Client: An arginine sits on a helix at one edge of this site on the eukaryotic 60S ribosomal protein L38. How does our antibody Fv meet it?

Target: MPKQIHEIKDFLLTARRKDARSVRIKRAKGAVKFKVRCSRYLYTLCVHDADKANKLKQSLPPGLSVQEI

Starting Fv: VH: EVQLVESGGGLVQPGRSLTLSCGASGFTFSSYIMHWVRQAPGKGLEWVSGINGDGSSTGYADSVKGRFIISRDNAKNSLYLHMRSLTAEDTALYYCAKAVGAYFAPQGPMDYWGQGTLVTVSS VL: QSVLTQPPSVSAAPGQKVAISCSGSTSNIGLHGVSWYQQFPGTAPKLLLYDDDKRPSGIPDRFSGSKSGTSATLGITGLQTGDEAVYFCSTQDFELNQRLFGGGTKLTVL

Computed backbone of the complex, before any changes:
Amino acid sequence: MPKQIHEIKDFLLTARRKDARSVRIKRAKGAVKFKVRCSRYLYTLCVHDADKANKLKQSLPPGLSVQEI
Amino acid sequence: EVQLVESGGGLVQPGRSLTLSCGASGFTFSSYIMHWVRQAPGKGLEWVSGINGDGSSTGYADSVKGRFIISRDNAKNSLYLHMRSLTAEDTALYYCAKAVGAYFAPQGPMDYWGQGTLVTVSS
Amino acid sequence: QSVLTQPPSVSAAPGQKVAISCSGSTSNIGLHGVSWYQQFPGTAPKLLLYDDDKRPSGIPDRFSGSKSGTSATLGITGLQTGDEAVYFCSTQDFELNQRLFGGGTKLTVL
Repeated sequence: MPKQIHEIKDFLLTARRKDARSVRIKRAKGAVKFKVRCSRYLYTLCVHDADKANKLKQSLPPGLSVQEI
Repeated sequence: EVQLVESGGGLVQPGRSLTLSCGASGFTFSSYIMHWVRQAPGKGLEWVSGINGDGSSTGYADSVKGRFIISRDNAKNSLYLHMRSLTAEDTALYYCAKAVGAYFAPQGPMDYWGQGTLVTVSS
Repeated sequence: QSVLTQPPSVSAAPGQKVAISCSGSTSNIGLHGVSWYQQFPGTAPKLLLYDDDKRPSGIPDRFSGSKSGTSATLGITGLQTGDEAVYFCSTQDFELNQRLFGGGTKLTVL
């Protein structure tokens, strides 16, 4: 079941969970979507600021499979 | 076994350029973030720069932005630091380091370090 | 001045315990995993802990890490004279987009 995250800090904390497995990054119209797969849920953050999206991409924790679409 | 060997340090005059190299072995070089970290004599550690596995993302400390360029050649298992406009504040032992875990974030923690190569900037 | 603040020194007797603090902010320790490095004179740093509390292979469990808010702590129990070294904390900073090191803490075992 998908879950919406609204803050970059909450996305990073979710991505650091022990059950986080992968992140998908998709560029869309005026936003970049980041999705982290955990055991039960897929958590989604939309980032509208290109500089913040780049910073978030560069802040992803180690050990995750990261895919850009 | 993981090995990192830095080279290219030496005595240079202020305003000159120098390129450091780090030869890597014992791991799949292209899969890992690599770093340069420096330590001035008697001082603490300062992160200088990092680069992700395919070289598509780099990071720099404010003290070196615009003057230093990190690069890698994955075919040669080599990491480089091109340093320009050197000043006395750049005098330090420069370590090459391998990050824990895989690619993407050029600032990951460092599990293997080389012995360092000394750069001295003096008239 | 380091963004990550550590005490310049700590000391304790053999067999005792110490805690070494690292103070940061919501943009670094509050968001990212903290790593700790041990450095003996004339040698390269060695990773003791990463991701706040994970020990690499070969690091004894008397070394431990914890984090509360924007502050992290390295704990060392059963102190040995061989633990005398400088200890650095490190983490990423989201706003700076850089890796930071604390100023280091010199541990003396007496």

Consultant: That is the target's Arg16, which forms salt bridges with VL Asp51 and Asp52 and lies near the like-charged VL Lys67. Nearby, VL Leu31 rests on Lys9, VL Phe94 lies between helices, and both chains reach Gln58. Residues without a VH or VL label are the target's, and numbering is sequential along each chain. Every structure and effect on binding here is a computational judgment of a predicted interface, not a measurement.

Client: Would it bind better or worse after swapping VH phenylalanine 104 to glutamine and VL phenylalanine 94 to methionine?

Consultant: Worse, the prediction says. VH Phe104 lies against Lys57, Val66 and Glu68, and VL Phe94 against Ile8, Lys55, Leu56 and Ser59. The variant cannot be placed reliably. Losing aromatic surface may be why, though neither swap is isolated.

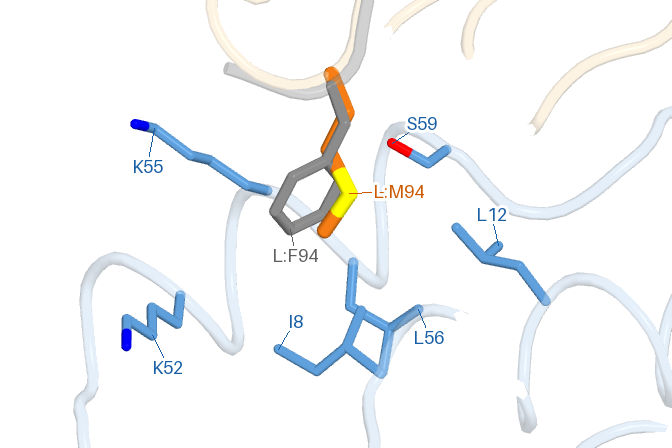
VL phenylalanine 94 to methionine near Ile8, Lys55 and Leu56, with the old side chain gray, the new orange and target residues blue. In every panel, a dashed line is a polar contact in that particular model; the description keeps to bonds found in a majority of the models.

Client: Are VH valine 100 to phenylalanine and VH phenylalanine 104 to asparagine likely to hurt?

Consultant: Yes, they likely do. VH Val100 only grazes Pro62, and the variant's pose is uncertain. A small polar asparagine probably cannot replace the ring on Val66, but the added CDR-H3 bulk could also contribute.

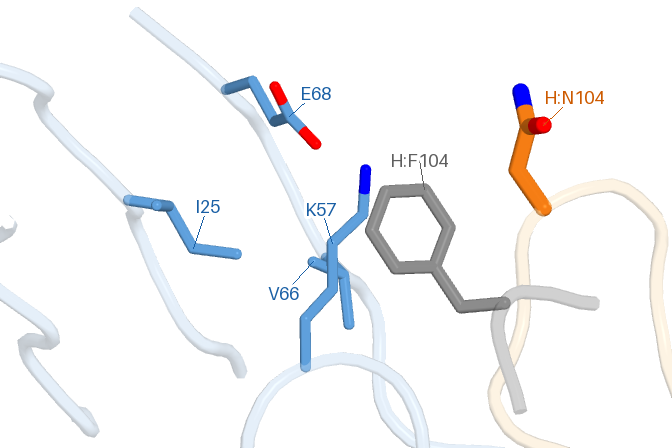
VH phenylalanine 104 to asparagine, with Lys57, Val66 and Glu68.

Client: I need something at least as good as the incumbent. Does VL glycine 30 to leucine clear that bar?

Consultant: Yes, it is predicted to surpass it, and becomes the incumbent. The glycine makes no lasting contact, while leucine brushes Lys9, Leu13 and Arg16. That extra nonpolar surface in CDR-L1 may outweigh the loss of VL Asp51's salt bridge.

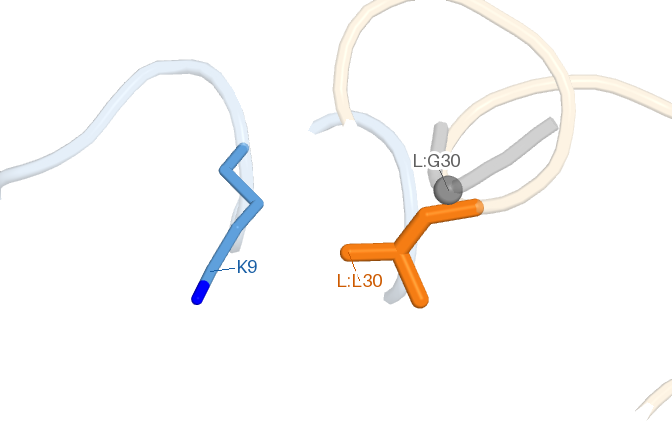
VL glycine 30 to leucine, with Lys9.

Client: Assess whether VL leucine 30 to aspartate with VL phenylalanine 94 to glutamate damages binding.

Consultant: It does; predicted binding suffers badly, and no dependable pose emerges. Acids might seem suited to this basic target, but VL Phe94 nestles against Ile8, Leu12 and Leu56, and VL Leu30 borders Leu13. Burying charge there is probably costly.

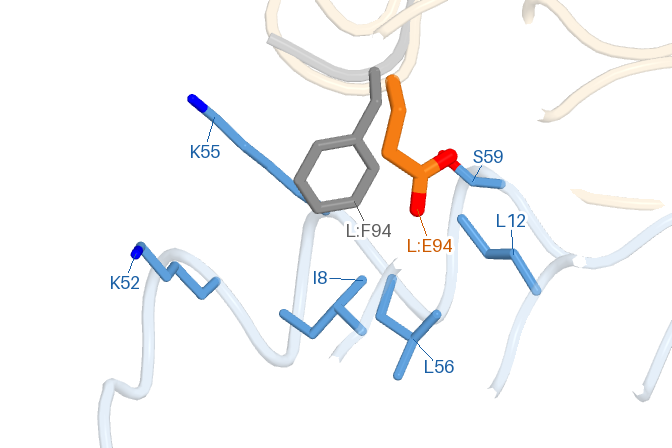
VL phenylalanine 94 to glutamate, laid onto the earlier design's pose near Ile8, Leu12 and Leu56.

Client: Determine whether binding rises after VH alanine 105 to glycine and VL leucine 30 to isoleucine.

Consultant: Yes, computed binding rises, and both swaps are kept. The glycine eases off Gln58, and isoleucine still only skims Leu13 and Arg16. Elsewhere, VL Thr26 settles against Lys9 and VL Asp51 regains Arg16, while VL Phe94 leaves Leu56. The benefit may be indirect.

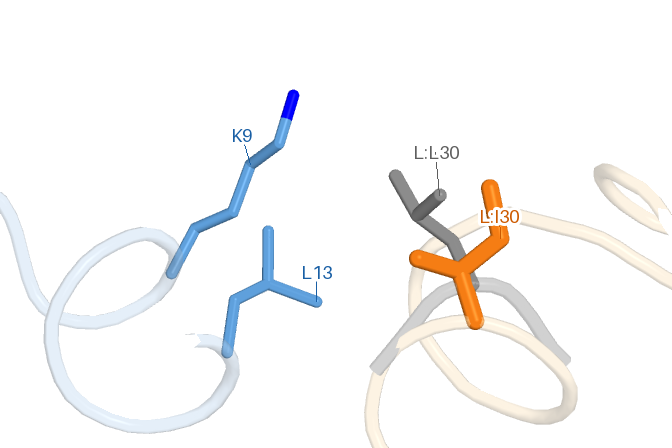
VL leucine 30 to isoleucine, with Lys9 and Leu13.

Client: How do VH glutamine 107 to tyrosine and VL isoleucine 30 to leucine look?

Consultant: Promising: modelled binding improves, making this the incumbent. Tyrosine, like glutamine, hardly reaches Gln58, but leucine now sits firmly against Leu13. That hydrophobic fit could offset CDR-H3 contacts lost at Leu60 and Gln58, although either swap may be responsible.

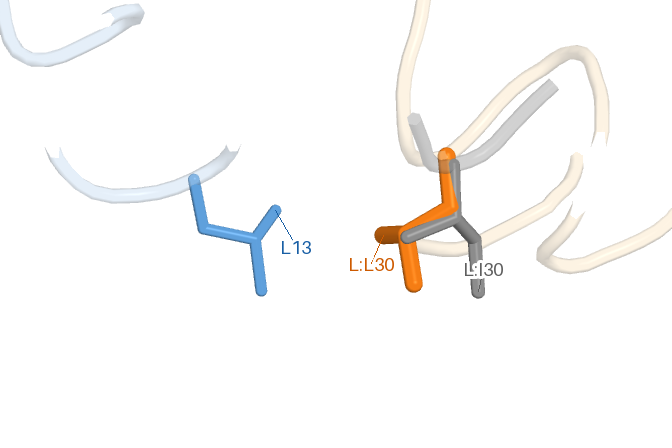
VL isoleucine 30 to leucine, with Leu13.

Client: Better or worse after VL threonine 26 to serine and VL glutamate 95 to aspartate?

Consultant: Worse, going by the prediction. The aspartate bridges to Lys9, where glutamate merely grazed Lys55. But serine, lacking threonine's methyl, loosens on Lys9, and VL His32 loses its hydrogen bond to Ser59. The new salt bridge apparently does not compensate.

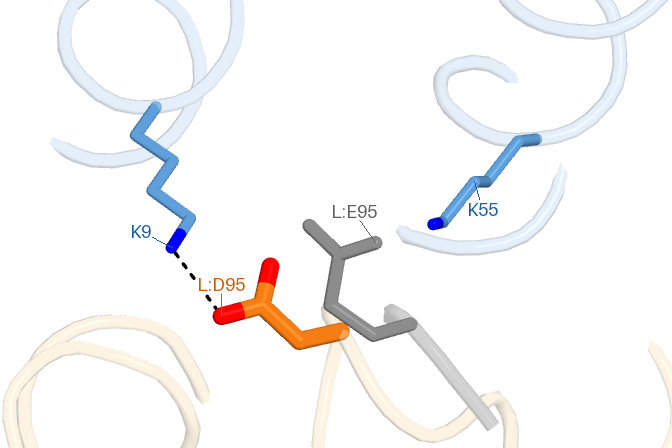
VL glutamate 95 to aspartate, with Lys9 and Lys55.

Client: Would VL leucine 30 to isoleucine plus VL leucine 31 to isoleucine hurt the interaction?

Consultant: Yes, that is the expectation. Position 30 slackens on Leu13, and position 31 keeps Lys9 and Leu12 but loses Leu13. The VL His32 hydrogen bond goes too. Branching nearer the backbone may leave isoleucine poorly shaped to reach Leu13.

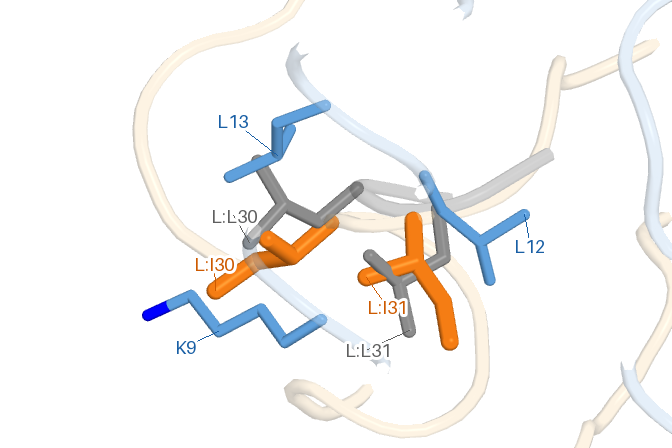
VL leucines 30 and 31 to isoleucine, with Lys9, Leu12 and Leu13.

Client: Does the variant with VH alanine 102 to valine and VL leucine 31 to tyrosine at least match the incumbent?

Consultant: No, it is predicted to fall far short. Valine sits closer on Pro62, and tyrosine retains Lys9, Leu12 and Leu13. However, VL Leu30 loses Leu13 and VL His32 its bond to Ser59, suggesting that added bulk unsettles CDR-L1.

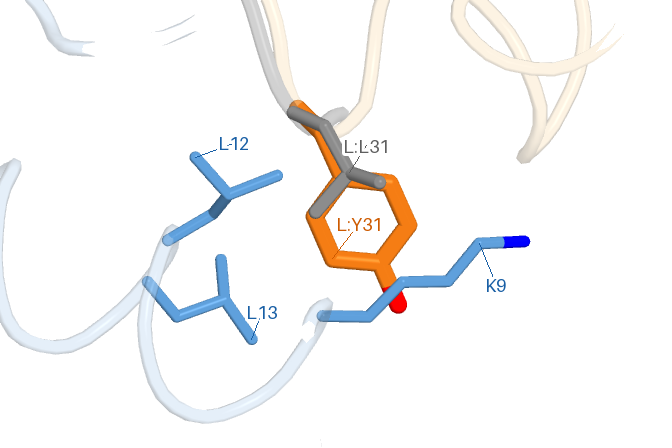
VL leucine 31 to tyrosine, with Lys9, Leu12 and Leu13.

Client: Do VH serine 57 to lysine and VL aspartate 51 to glutamate damage binding?

Consultant: They don't; computed binding is about stable, and the incumbent stays. Glutamate preserves the Arg16 salt bridge and the Pro62 contact, so either acid seems to fit. Lysine gives up serine's hydrogen bond to Gln58 at no evident net cost.

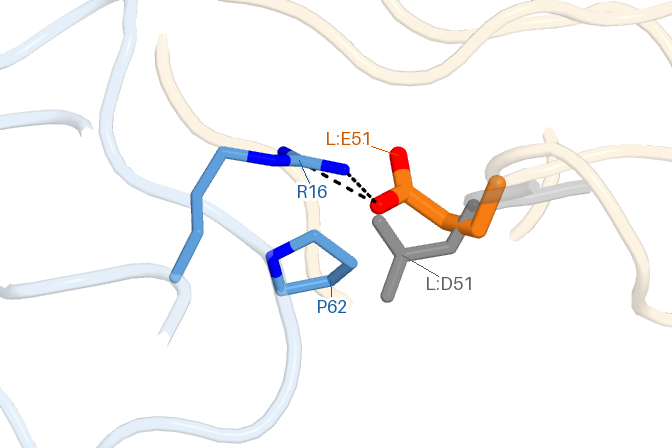
VL aspartate 51 to glutamate, with Arg16 and Pro62.

Client: Does binding rise after VL histidine 32 to phenylalanine and VL glutamate 95 to phenylalanine?

Consultant: No, it falls steeply in the prediction. Phenylalanine at 32 still lies against Ser59 but cannot make histidine's hydrogen bond. At 95, it skims Lys55 as glutamate did, without the complementary charge. VL Leu30 also leaves Leu13. Either lost polar group could matter.

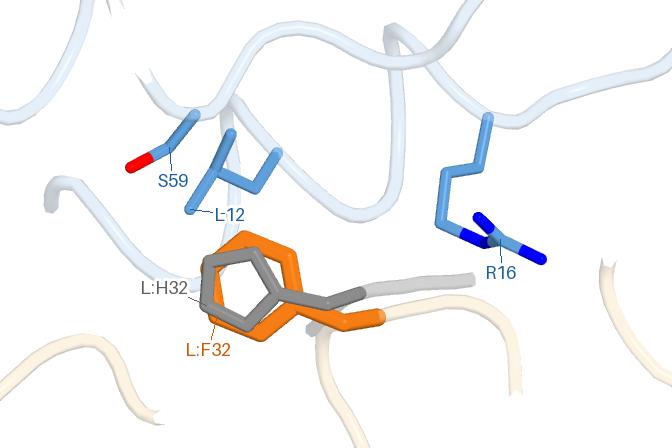
VL histidine 32 to phenylalanine, with Leu12, Arg16 and Ser59.

Client: What is the outlook for VL threonine 26 to tyrosine with VL phenylalanine 94 to histidine?

Consultant: Very poor; modelled binding deteriorates and the pose becomes unreliable. Histidine puts a more polar ring where phenylalanine covers Ile8, Leu12 and Lys55, while tyrosine might crowd Lys9, which threonine rests against. Both explanations are plausible.

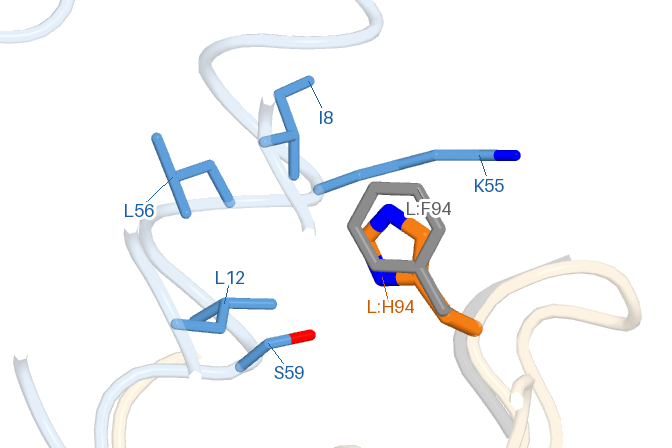
VL phenylalanine 94 to histidine, laid onto the earlier design's pose near Ile8, Leu12 and Lys55.

Client: Would VH tyrosine 107 to phenylalanine bind better or worse?

Consultant: Neither, it is expected to be similar, so tyrosine stays. Both rings only brush Gln58, and although contacts shift elsewhere, the hydroxyl appears dispensable.

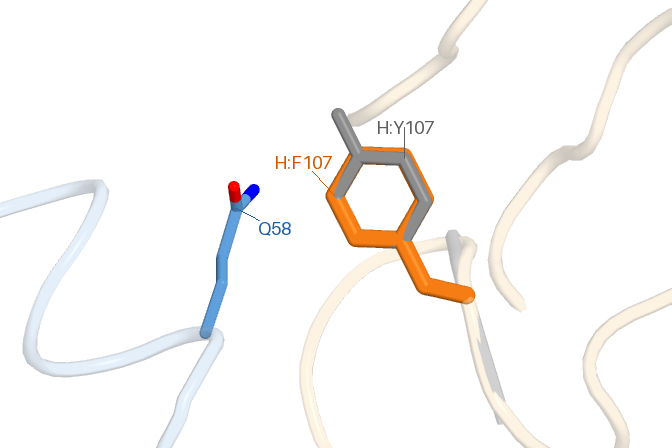
VH tyrosine 107 to phenylalanine, with Gln58.

Client: Are VL leucine 31 to histidine and VL aspartate 51 to valine likely to hurt?

Consultant: Yes, the predicted harm is large, with no trustworthy pose. Histidine brings polarity to leucine's seat on Lys9, Leu12 and Leu13, while valine cannot form a salt bridge with Arg16. Their separate costs are unknown.

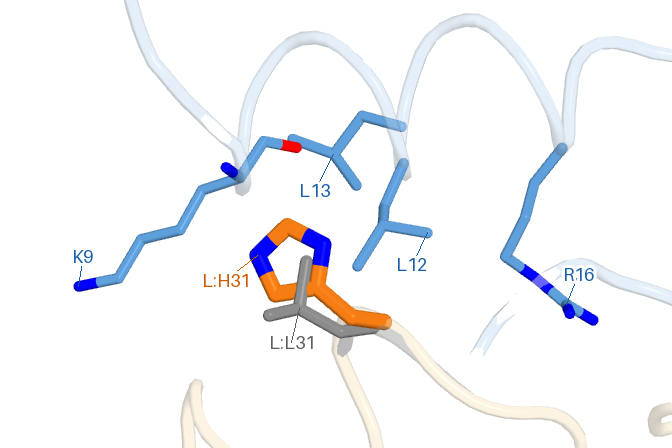
VL leucine 31 to histidine, laid onto the earlier design's pose near Lys9, Leu12, Leu13 and Arg16.

Client: Does VL leucine 31 to tryptophan with VL asparagine 97 to tryptophan clear the incumbent's bar?

Consultant: No, it is computed to miss by a long way. The original side chains lie against the Leu12 helix and Lys55, respectively. The tryptophans may be too large for those spaces, but the variant's placement is too uncertain to tell.

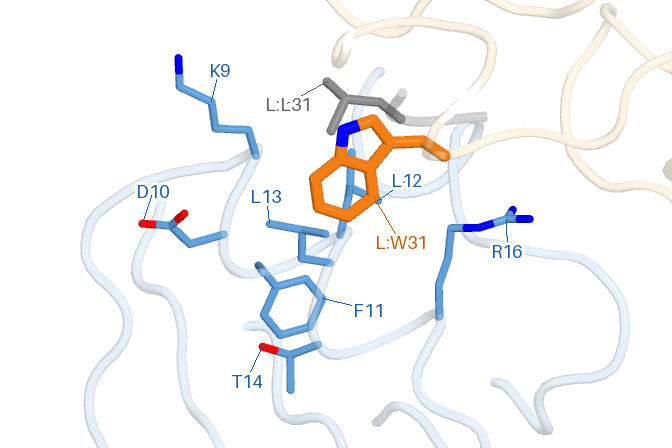
VL leucine 31 to tryptophan, with target residues including Lys9, Leu12 and Leu13.

Client: Assess whether VH tyrosine 103 to tryptophan and VH tyrosine 107 to glutamine do damage.

Consultant: They do; predicted binding suffers greatly. Tryptophan still lies on Pro62, glutamine still grazes Gln58, and the VL even gains contacts with Leu56 and Gln58. The contacts do not explain this drop.

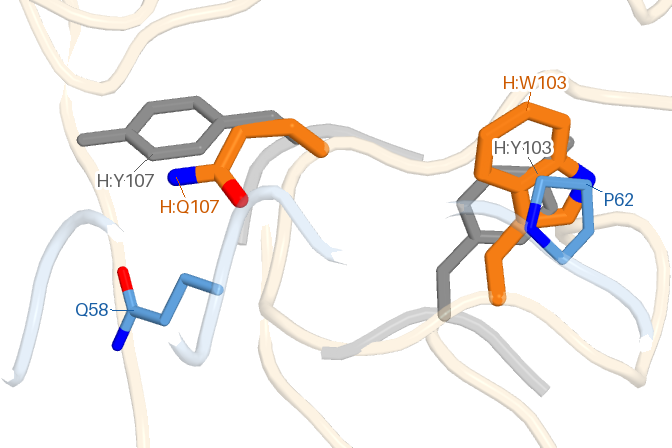
VH tyrosine 103 to tryptophan and VH tyrosine 107 to glutamine, with Gln58 and Pro62.

Client: Determine whether binding rises after VH phenylalanine 104 to arginine and VL leucine 31 to phenylalanine.

Consultant: No, modelled binding falls sharply. Arginine keeps Val66 and trades Lys57 for hydrogen bonds to the Leu60 and Pro61 backbone. The new phenylalanine retains leucine's partners. Yet VL His32 and VL Gln92 lose their hydrogen bonds to Ser59 and Gln58, which hints at a disturbed fit.

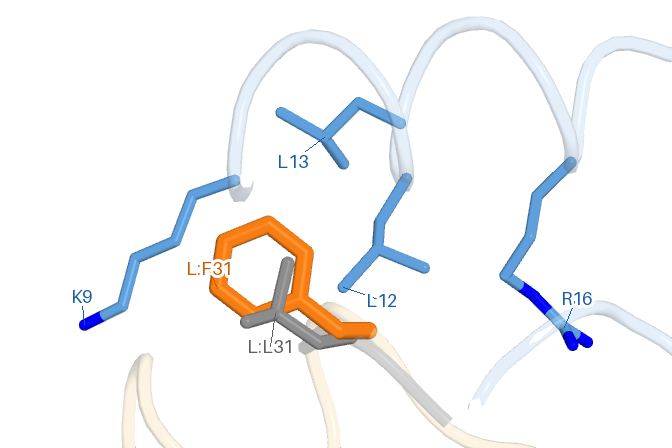
VL leucine 31 to phenylalanine, with Lys9, Leu12, Leu13 and Arg16.

Client: How does VL glycine 33 to histidine look?

Consultant: Poor; binding is predicted to weaken. Glycine scarcely meets Arg16, whereas histidine hydrogen-bonds to it and lies on Pro62. VL Asp51 loses both those partners, so histidine seems to displace a salt bridge with a less useful neutral contact.

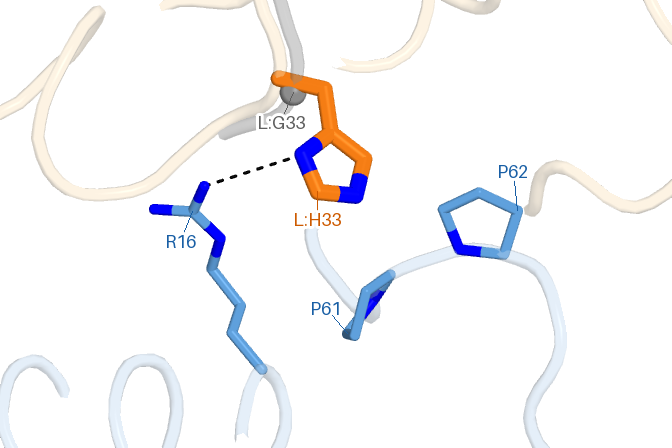
VL glycine 33 to histidine, with Arg16, Pro61 and Pro62.

Client: Which design comes out best overall?

Consultant: The one carrying VL glycine 30 to leucine, VH alanine 105 to glycine and VH glutamine 107 to tyrosine. It is predicted to bind far better than the start, with a confidently modelled interface.

Final Fv: VH: EVQLVESGGGLVQPGRSLTLSCGASGFTFSSYIMHWVRQAPGKGLEWVSGINGDGSSTGYADSVKGRFIISRDNAKNSLYLHMRSLTAEDTALYYCAKAVGAYFGPYGPMDYWGQGTLVTVSS VL: QSVLTQPPSVSAAPGQKVAISCSGSTSNILLHGVSWYQQFPGTAPKLLLYDDDKRPSGIPDRFSGSKSGTSATLGITGLQTGDEAVYFCSTQDFELNQRLFGGGTKLTVL

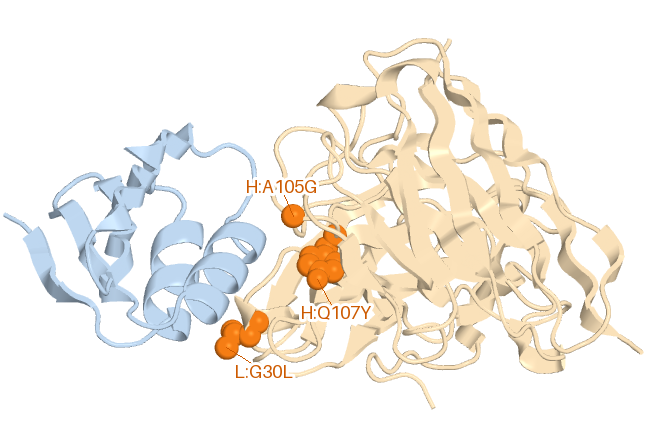
The final complex, with the target pale blue, the binder pale orange and side chains differing from the start as orange spheres.

Client: So what does this target want from a binder?

Consultant: The predictions favor hydrophobic cover on its helices: leucines at VL 30 and 31 over Lys9, Leu12 and Leu13, and phenylalanine at VL 94 against Ile8, Leu12 and Lys55. In CDR-H3, they favor phenylalanine at VH 104 on Lys57 and Val66, tyrosine at VH 103 on Pro62, and either aromatic at VH 107.

Around that, they favor acids at VL 51 and 52 facing Arg16, with glycine at VL 33 leaving room, and hydrogen bonds from VL His32 to Ser59 and VL Gln92 to the Gln58 backbone.

They discourage rings at VL 31, polar or charged replacements for the two phenylalanines, and new contacts that displace established ones. Most of this comes from paired swaps, so the broad pattern is firmer than the verdict on any single position.